The target is a ferredoxin family protein, and the binder is a nanobody; residues are numbered sequentially along each chain.

Target sequence: MAKINKKFKLFIDEELCKGCNICVELCNLHVFDISPKINNKGYYIPVPERIEDCNGCQICELSCPELSLILEEIRL

Starting nanobody sequence: EVQLVESGGGLVQAGESLRLSCAASGSIADALRAGWYRQPPGKQREGVAAIKSSGLIMYAESVKGRFAISKANAKNTVYLQMNSLRPEDTAVYYCKVLRNYRGYWGQGTQVTVSS

This is the structural model for those sequences.
Amino acid sequence: MAKINKKFKLFIDEELCKGCNICVELCNLHVFDISPKINNKGYYIPVPERIEDCNGCQICELSCPELSLILEEIRL
Amino acid sequence: EVQLVESGGGLVQAGESLRLSCAASGSIADALRAGWYRQPPGKQREGVAAIKSSGLIMYAESVKGRFAISKANAKNTVYLQMNSLRPEDTAVYYCKVLRNYRGYWGQGTQVTVSS
Repeated sequence: MAKINKKFKLFIDEELCKGCNICVELCNLHVFDISPKINNKGYYIPVPERIEDCNGCQICELSCPELSLILEEIRL
Repeated sequence: EVQLVESGGGLVQAGESLRLSCAASGSIADALRAGWYRQPPGKQREGVAAIKSSGLIMYAESVKGRFAISKANAKNTVYLQMNSLRPEDTAVYYCKVLRNYRGYWGQGTQVTVSS
């Protein structure tokens, strides 16, 4: 049985993100939660709480209107 | 620490082109992302274009087909070719480089497009 040995890291640039939550709505693997805490710029920023469930599809980073998300594959 | 200096801005007529340059004081070959962002008058800063270390390129919908981002690692420089400029492209354009999960901004260059 082949196990996919890929891990991912998601960086959300809080200087750019405006909390539109498009990435949260589009992620089919439900990687994101919305932070319950407002940040110092007045936005509720998505948090990749379940990044271990990410499959690397890149939909979130390609769909972000602020260009604030970066998906990185981490090689082990 | 990386210092970024933008250049190539100016006043142009609608339909003309400009090429912006962002010279970095250090290597940008391993930057996670380099990109161009702009702040129109009276508006918040918005994304324009970005290039990842992988070579993946992303554009804001409003500039697709008109702008092209590129990177010359040997010159530690990021470029933005802006074609078919419109008055709504008027803004201060900023370069941003994300390296080691730290963001570095340039000081900005003014682009003004008159009708």

What is said here about structure and binding was inferred by computation; none of it was observed in an experiment.

The first trial paired two substitutions in the starting design, which served as the first incumbent. In CDR1, p.Leu32Phe replaced a leucine that packed on target Glu72; in CDR2, p.Leu56Met replaced a leucine that packed on target Leu62. In silico, the double variant's affinity declined relative to the incumbent. Phe32 made only marginal contact with Glu72, whereas Met56 kept Leu62 and added Glu61, and the binder's Arg33 gained a salt bridge with Glu61. The weakened contact at position 32 may have outweighed these gains, though the pair cannot be separated. The starting design remained the incumbent.

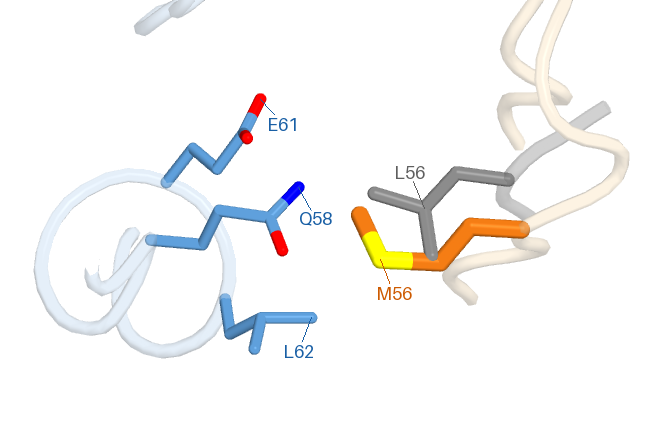
Close-up of p.Leu56Met, with the old side chain in gray, the new one in orange and target residues Gln58, Glu61 and Leu62 in blue. In every panel, a dashed line is a polar contact in that particular model; a bond that most other predictions lack is treated as absent in the text.

The second trial returned to the same two positions with p.Leu32Pro and p.Leu56Tyr. As before, the leucines being replaced packed on target Glu72 and target Leu62 respectively. The model said that this pair greatly weakened the interface with the target. Neither new side chain could be placed with confidence, so there are no new contacts to interpret. Proline restricts the backbone, which may have disturbed CDR1, but the tyrosine could equally have contributed. The incumbent was unchanged.

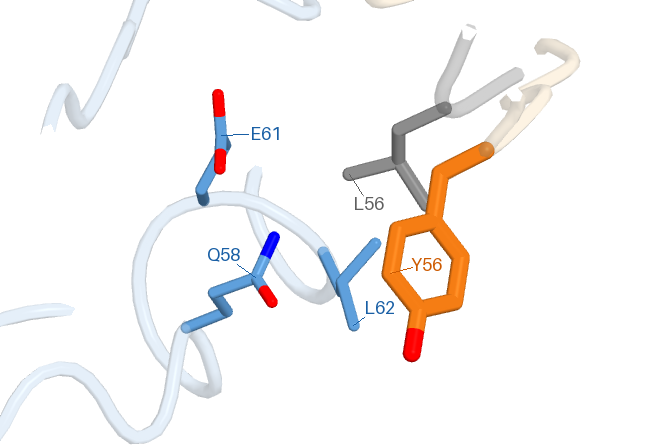
Close-up of p.Leu56Tyr beside target residues Gln58, Glu61 and Leu62.

The third trial stayed in CDR2, combining p.Ala50Trp with p.Leu56His. Ala50 only grazed target Leu67, while Leu56 packed on target Leu62. The interaction made by this variant was predicted to lose a great deal of strength against the incumbent. Again the model gave no dependable position for either new residue. One plausible reason is size: tryptophan is far bulkier than the alanine it replaced, in a spot already close to the target. The starting design was kept.

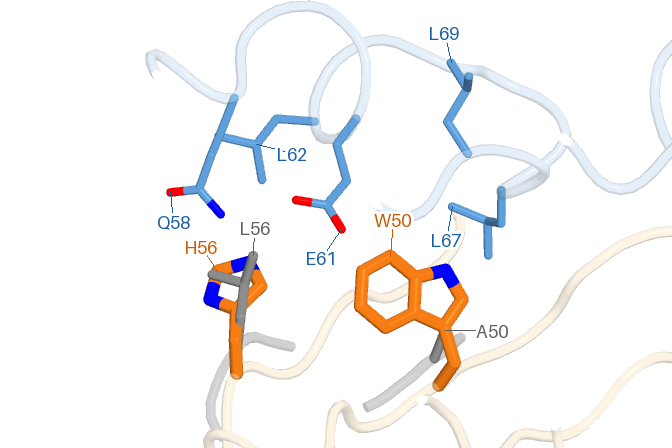
Close-up of p.Ala50Trp and p.Leu56His, with target residues Glu61, Leu62 and Leu67 among those drawn.

The fourth trial made one substitution, p.Arg33Ser, in CDR1. Arg33 was well engaged: its side chain hydrogen-bonded to the backbone of target Leu67 and Leu69 and packed on target Ser68 and Ile70. On the matter of p.Arg33Ser, predicted binding improved. Ser33 itself had only slight contact with Ile70. The binder's Lys52, however, now hydrogen-bonded to the backbone of Leu67 and Leu69, giving up its salt bridge with target Glu61 and its bond to the backbone of Leu71, and Leu56 added packing on Glu61. Removing the large, charged arginine probably made room for Lys52 to take over its backbone contacts. The variant with Ser33 became the incumbent.

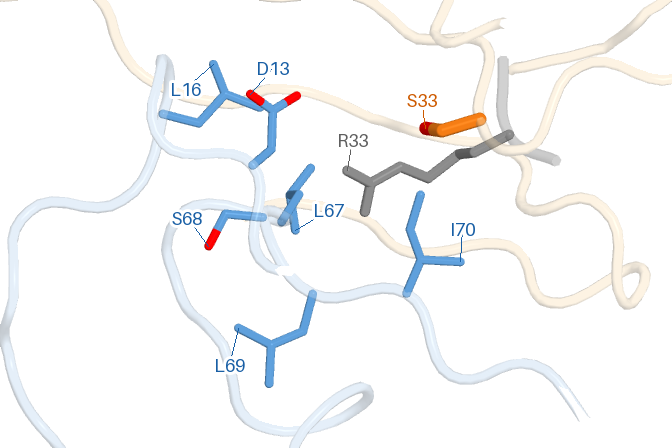
Close-up of p.Arg33Ser, with target residues Leu67, Ser68, Leu69 and Ile70 among those drawn.

The fifth trial moved to CDR3 with p.Leu98Arg and p.Tyr101Val. Leu98 packed on target Phe11 and Ile70; Tyr101 hydrogen-bonded to target Lys9 and Glu72 and packed on both of them and on Phe11. With these two substitutions, the binder was predicted to hold the target far less firmly. Neither replacement had a reliable modelled position. A charged arginine suits a greasy contact with Phe11 and Ile70 poorly, and valine cannot form the side-chain hydrogen bonds of tyrosine, so either change could have done harm. The Ser33 variant stayed in place.

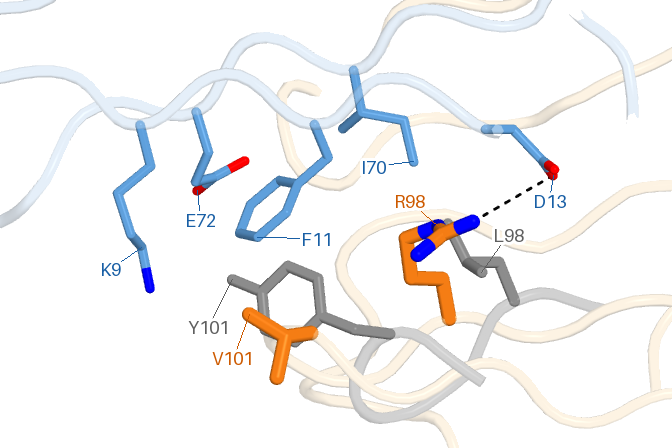
Close-up of p.Leu98Arg and p.Tyr101Val, with target residues Lys9, Phe11, Ile70 and Glu72 among those drawn.

The sixth trial joined p.Lys52Gln in CDR2 to p.Tyr101Asp in CDR3. Lys52 was hydrogen-bonding to the backbone of target Leu67 and Leu69, and Tyr101 had the contacts with Lys9, Phe11 and Glu72 just described. Annotation for the binder: the pair was predicted to make it bind the target better. Gln52 hydrogen-bonded to target Glu61 and packed on Ile70. Asp101 formed a salt bridge with Lys9 and still packed on Phe11, although its negative charge lay close to that of Glu72. Leu32 now also packed on Phe11, while Lys96 and Trp105 lost their contacts with target Glu15. The new charge pair with Lys9 is a likely contributor, but the trial does not divide the credit. Both substitutions were carried forward, giving an incumbent with Ser33, Gln52 and Asp101.

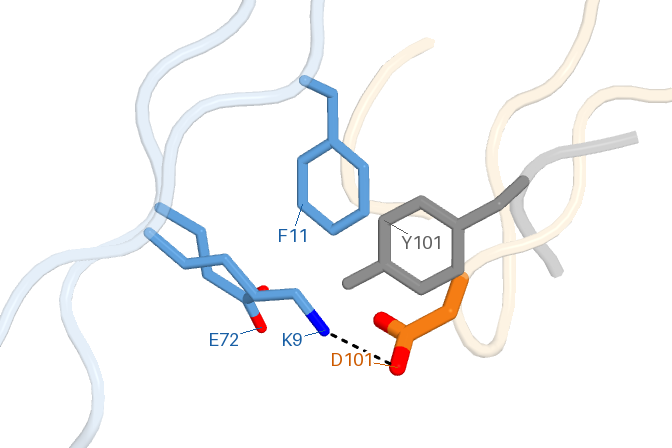
Close-up of p.Tyr101Asp beside target residues Lys9, Phe11 and Glu72.

The seventh trial combined p.Ser54Trp in CDR2 with p.Lys96His in CDR3. Ser54 made only a light contact with target Gln58, whereas Lys96 formed a salt bridge with target Asp13. In silico, the variant's affinity declined sharply relative to the incumbent. Neither new side chain was placed confidently. Histidine is a weaker and less dependable positive charge than lysine, which may have cost the pairing with Asp13, but the much larger residue at position 54 is an equally open suspect. The incumbent stood.

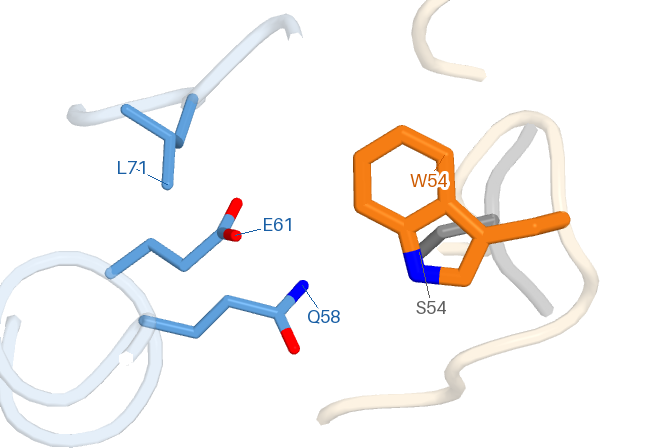
Close-up of p.Ser54Trp, laid onto the earlier design's pose, beside target residues Gln58, Glu61 and Leu71.

The eighth trial set p.Leu32Phe, seen earlier in another pairing, alongside p.Leu56Val. In this incumbent Leu32 packed on target Phe11, Ile70 and Glu72, and Leu56 packed on target Glu61 and Leu62. The model said that the pair weakened the interface with the target. Phe32 kept only Glu72, and Val56 was left with faint contact to Gln58 and Leu62. Valine is shorter than leucine and probably reached the target less well, while position 32 lost hydrophobic contact too. The incumbent was retained.

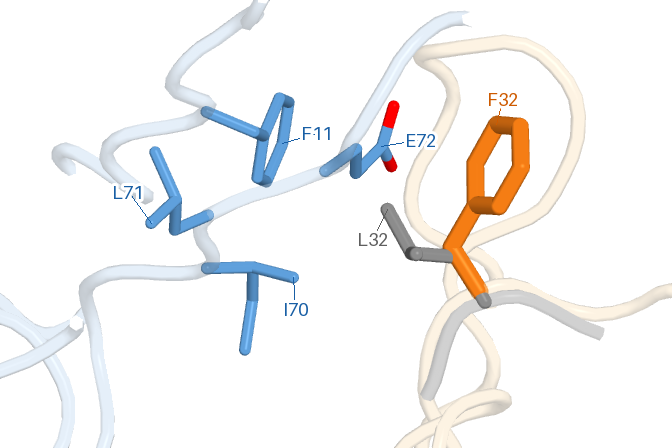
Close-up of p.Leu32Phe, with target residues Phe11, Ile70 and Glu72 among those drawn.

The ninth trial tested p.Lys96Asn by itself. In CDR3, Lys96 held its salt bridge with target Asp13. The interaction made by the p.Lys96Asn variant was predicted to lose much of its strength against the incumbent. The model did not settle on a position for Asn96. Asparagine carries no charge, so losing the attraction to Asp13 is the natural explanation, and here no second substitution clouds it. The incumbent kept Lys96.

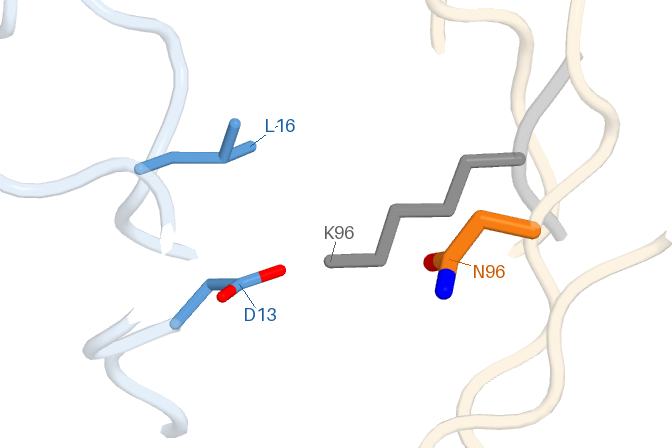
Close-up of p.Lys96Asn beside target residues Asp13 and Leu16.

The tenth trial was another single change, p.Leu56Trp in CDR2. Leu56 packed on target Glu61 and Leu62. On the matter of p.Leu56Trp, predicted binding suffered. Trp56 still packed on Leu62 but not on Glu61, and the neighbouring Met58 of the binder also lost its packing on Glu61. The larger aromatic ring apparently fitted this spot less well than leucine, despite being hydrophobic. Leu56 therefore remained in the incumbent.

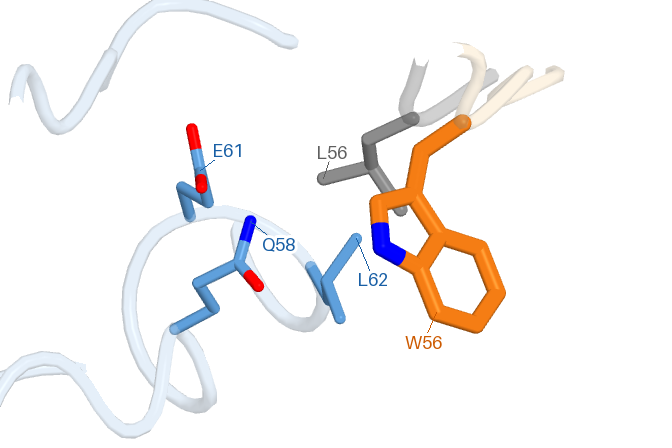
Close-up of p.Leu56Trp beside target residues Gln58, Glu61 and Leu62.

The eleventh trial paired p.Ala50Phe in CDR2 with p.Leu98Asn in CDR3. Ala50 lightly touched target Leu67, and Leu98 packed on target Phe11 and Ile70. With both in place, the binder was predicted to hold the target much less firmly. Neither new residue had a trustworthy modelled position. Polar asparagine is a poor substitute for leucine against Phe11 and Ile70, and phenylalanine is much larger than alanine; the trial cannot say which mattered more. The incumbent was unchanged.

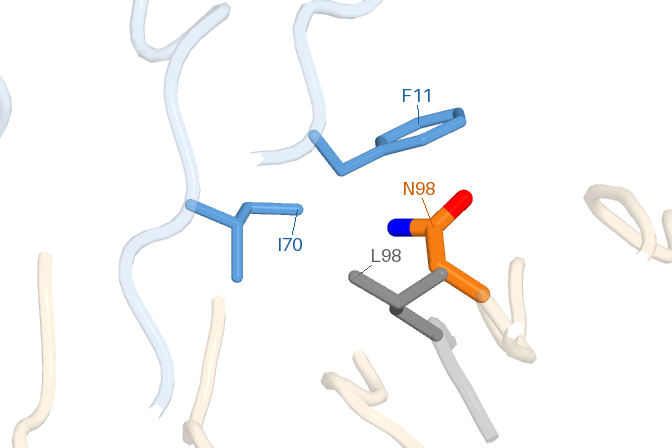
Close-up of p.Leu98Asn beside target residues Phe11 and Ile70.

The twelfth trial changed only CDR2, with p.Ser54His. Ser54 made slight contact with target Gln58. Annotation for the binder: p.Ser54His was predicted to make it bind the target far worse. Yet His54 gained hydrogen bonds to Gln58, Glu61 and the backbone of Leu71, and Gln52 gained one to the backbone of Leu69. Elsewhere, the binder's Tyr37 lost its packing on Leu67 and its hydrogen bond to that residue's backbone, and Gln44 lost its packing on Lys18. Those framework losses may be part of the cost, but the contacts do not fully explain so large a drop. Ser54 was kept.

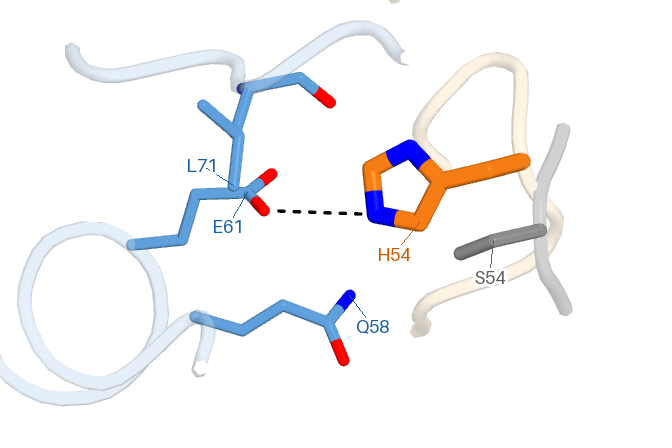
Close-up of p.Ser54His beside target residues Gln58, Glu61 and Leu71.

The thirteenth trial placed two phenylalanines in CDR2, p.Ala50Phe and p.Met58Phe. Ala50 had its light contact with target Leu67, while Met58 packed on target Glu61, Leu62 and Leu67. In silico, the variant's affinity declined heavily relative to the incumbent. No confident placement emerged for either ring. Added bulk at position 50 is a reasonable suspicion, though replacing the flexible methionine may also have hurt. The incumbent remained.

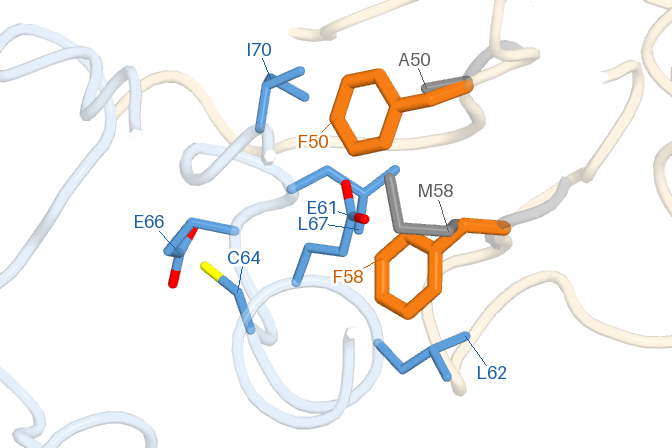
Close-up of p.Ala50Phe and p.Met58Phe, laid onto the earlier design's pose, with target residues Glu61, Leu62 and Leu67 among those drawn.

The fourteenth trial combined p.Leu32Met in CDR1 with p.Tyr59Arg in CDR2. Leu32 packed on target Phe11, Ile70 and Glu72; Tyr59 only brushed target Leu67. The model said that the pair weakened the interface with the target. Met32 packed on Lys9 and Glu72 instead, losing Phe11 and Ile70, while Arg59 touched Leu67 as lightly as tyrosine had. Trp105 gained a hydrogen bond to Glu15, and Asp101 no longer sat close to Glu72. The lost hydrophobic contact at position 32 probably mattered, though Arg59 cannot be excluded. The incumbent stayed.

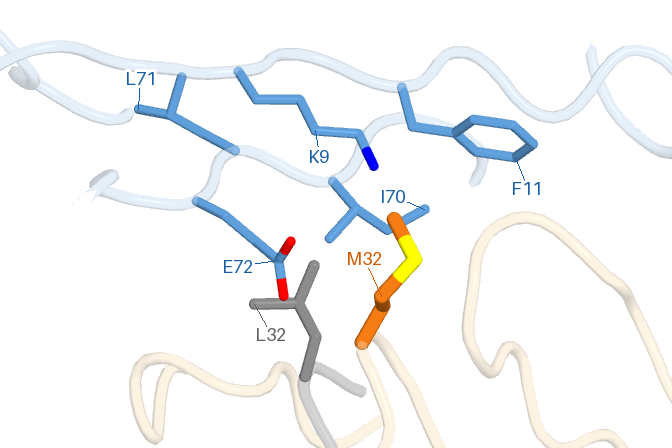
Close-up of p.Leu32Met, with target residues Lys9, Phe11, Ile70 and Glu72 among those drawn.

The fifteenth trial joined p.Ser33Met in CDR1 to p.Gln52Lys in CDR2, the latter restoring the starting residue. Ser33 packed on target Ile70; Gln52 hydrogen-bonded to target Glu61 and packed on Ile70. The interaction made by this variant was predicted to gain strength over the incumbent. Met33 still packed on Ile70, and Lys52 formed a salt bridge with Glu61 and hydrogen-bonded to the backbone of Leu71. A larger hydrophobic side chain facing Ile70 and a positive charge facing Glu61 both suit their surroundings, but the gain belongs to the pair. The new incumbent carried Met33, Lys52 and Asp101.

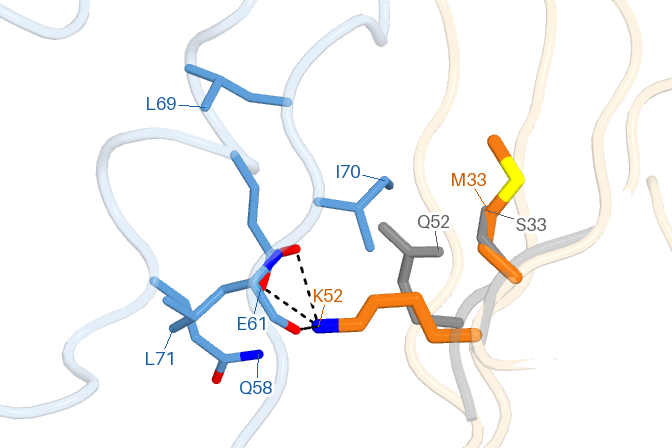
Close-up of p.Ser33Met and p.Gln52Lys, with target residues Glu61, Ile70 and Leu71 among those drawn.

The sixteenth trial paired p.Leu56Arg in CDR2 with p.Asp101Tyr in CDR3, the second again a return to the starting residue. Leu56 packed on target Leu62; Asp101 had its salt bridge with target Lys9, its packing on Phe11 and its uneasy closeness to Glu72. On the matter of these two substitutions, predicted binding suffered. Arg56 kept Leu62 and added a hydrogen bond to Gln58, while Tyr101 packed on Lys9 and Phe11 without the salt bridge. Loss of that charge pair is a plausible cause, not an isolated one. Asp101 and Leu56 stayed in the incumbent.

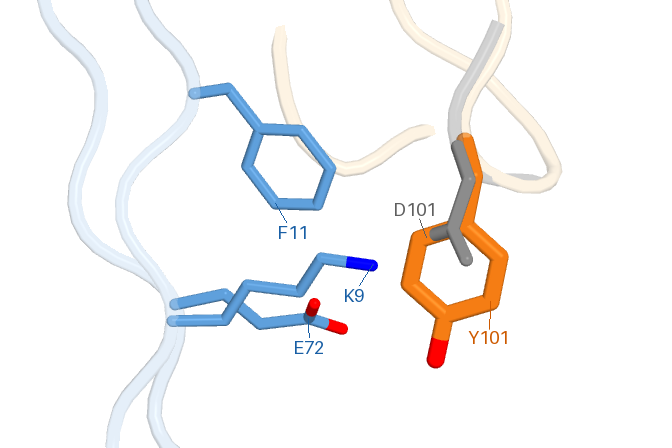
Close-up of p.Asp101Tyr beside target residues Lys9, Phe11 and Glu72.

The seventeenth trial combined p.Met33Leu in CDR1 with p.Leu56Asn in CDR2. Met33 packed on target Ile70, and Leu56 on target Leu62. With this pair, the binder was predicted to hold the target less firmly. Leu33 still packed on Ile70, but Asn56 had only a faint contact with Gln58. A backbone-to-backbone hydrogen bond appeared between the binder's Gly47 and target Glu66. Polar asparagine probably could not replace leucine's hydrophobic contact with Leu62. The incumbent was kept.

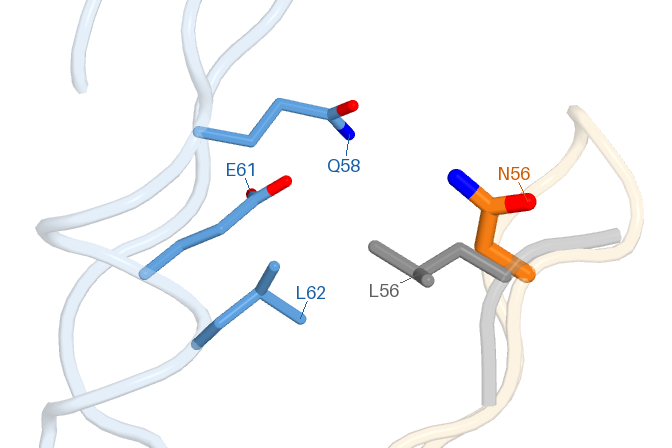
Close-up of p.Leu56Asn beside target residues Gln58, Glu61 and Leu62.

The eighteenth trial joined p.Leu32Ile in CDR1 to p.Leu98Asp in CDR3. Leu32 packed on target Phe11, Ile70 and Glu72, and Leu98 on Phe11 and Ile70. Annotation for the binder: the pair was predicted to make it bind the target worse. Ile32 preserved all three contacts, but Asp98 kept only Ile70. Nearby, Asp101 lost both its salt bridge with Lys9 and its packing on Phe11, although Lys52 gained a salt bridge with Glu72. A negative charge is a poor match for the hydrophobic patch Leu98 had covered, which may explain the decline. The incumbent was not replaced.

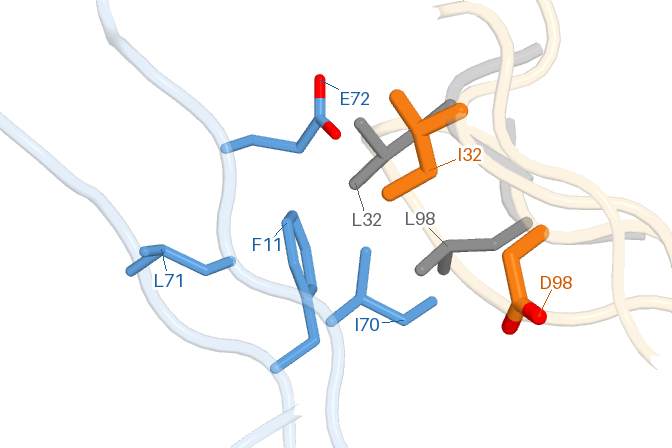
Close-up of p.Leu32Ile and p.Leu98Asp, with target residues Phe11, Ile70 and Glu72 among those drawn.

The best design overall was therefore the variant from the fifteenth trial. It differs from the starting nanobody by p.Arg33Met and p.Tyr101Asp, with Lys52 back in place, and its predicted binding is far better than the start's.

Final nanobody sequence: EVQLVESGGGLVQAGESLRLSCAASGSIADALMAGWYRQPPGKQREGVAAIKSSGLIMYAESVKGRFAISKANAKNTVYLQMNSLRPEDTAVYYCKVLRNDRGYWGQGTQVTVSS

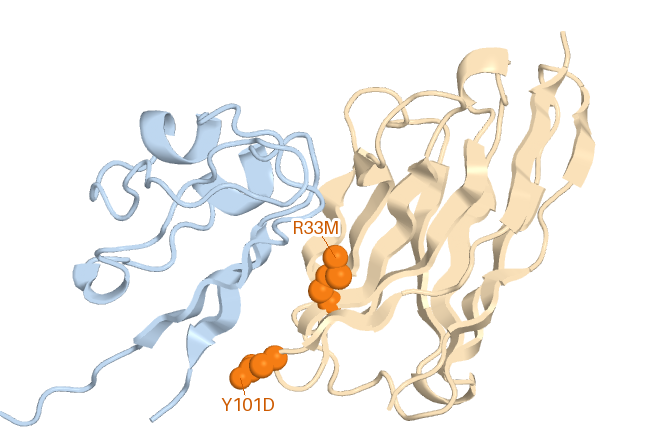
The whole final complex, with the target in pale blue, the binder in pale orange and the side chains that differ from the start, at positions 33 and 101, as orange spheres.

The predictions favor a binder that matches hydrophobic side chains to the target's Phe11, Leu62 and Ile70 and places charges opposite Lys9, Asp13 and Glu61. Leucine was the best residue tried at positions 32, 56 and 98. At 56, tryptophan alone was unfavorable; the other replacements there, and all those at 32 and 98, were tested only in pairs. Position 33 favors a side chain that packs on Ile70 without arginine's bulk and charge; methionine is in the best design, though its own share of the gain is unproven.

Lys96 has the clearest support, since losing its charge opposite Asp13 was damaging in a single substitution. Asp101 suits Lys9 despite its closeness to Glu72, but its benefit was never isolated. Position 52 depends on context: glutamine and lysine each appeared in an improving pair, and lysine facing Glu61 belongs to the best design. Small residues are the safer choice at 50 and 54. Histidine at 54 was strongly unfavorable on its own despite new hydrogen bonds, while large aromatics at 50 failed only in company. The predictions thus advise against adding bulk there, placing polar or charged groups against Phe11 and Ile70, or judging a substitution by its new contacts alone.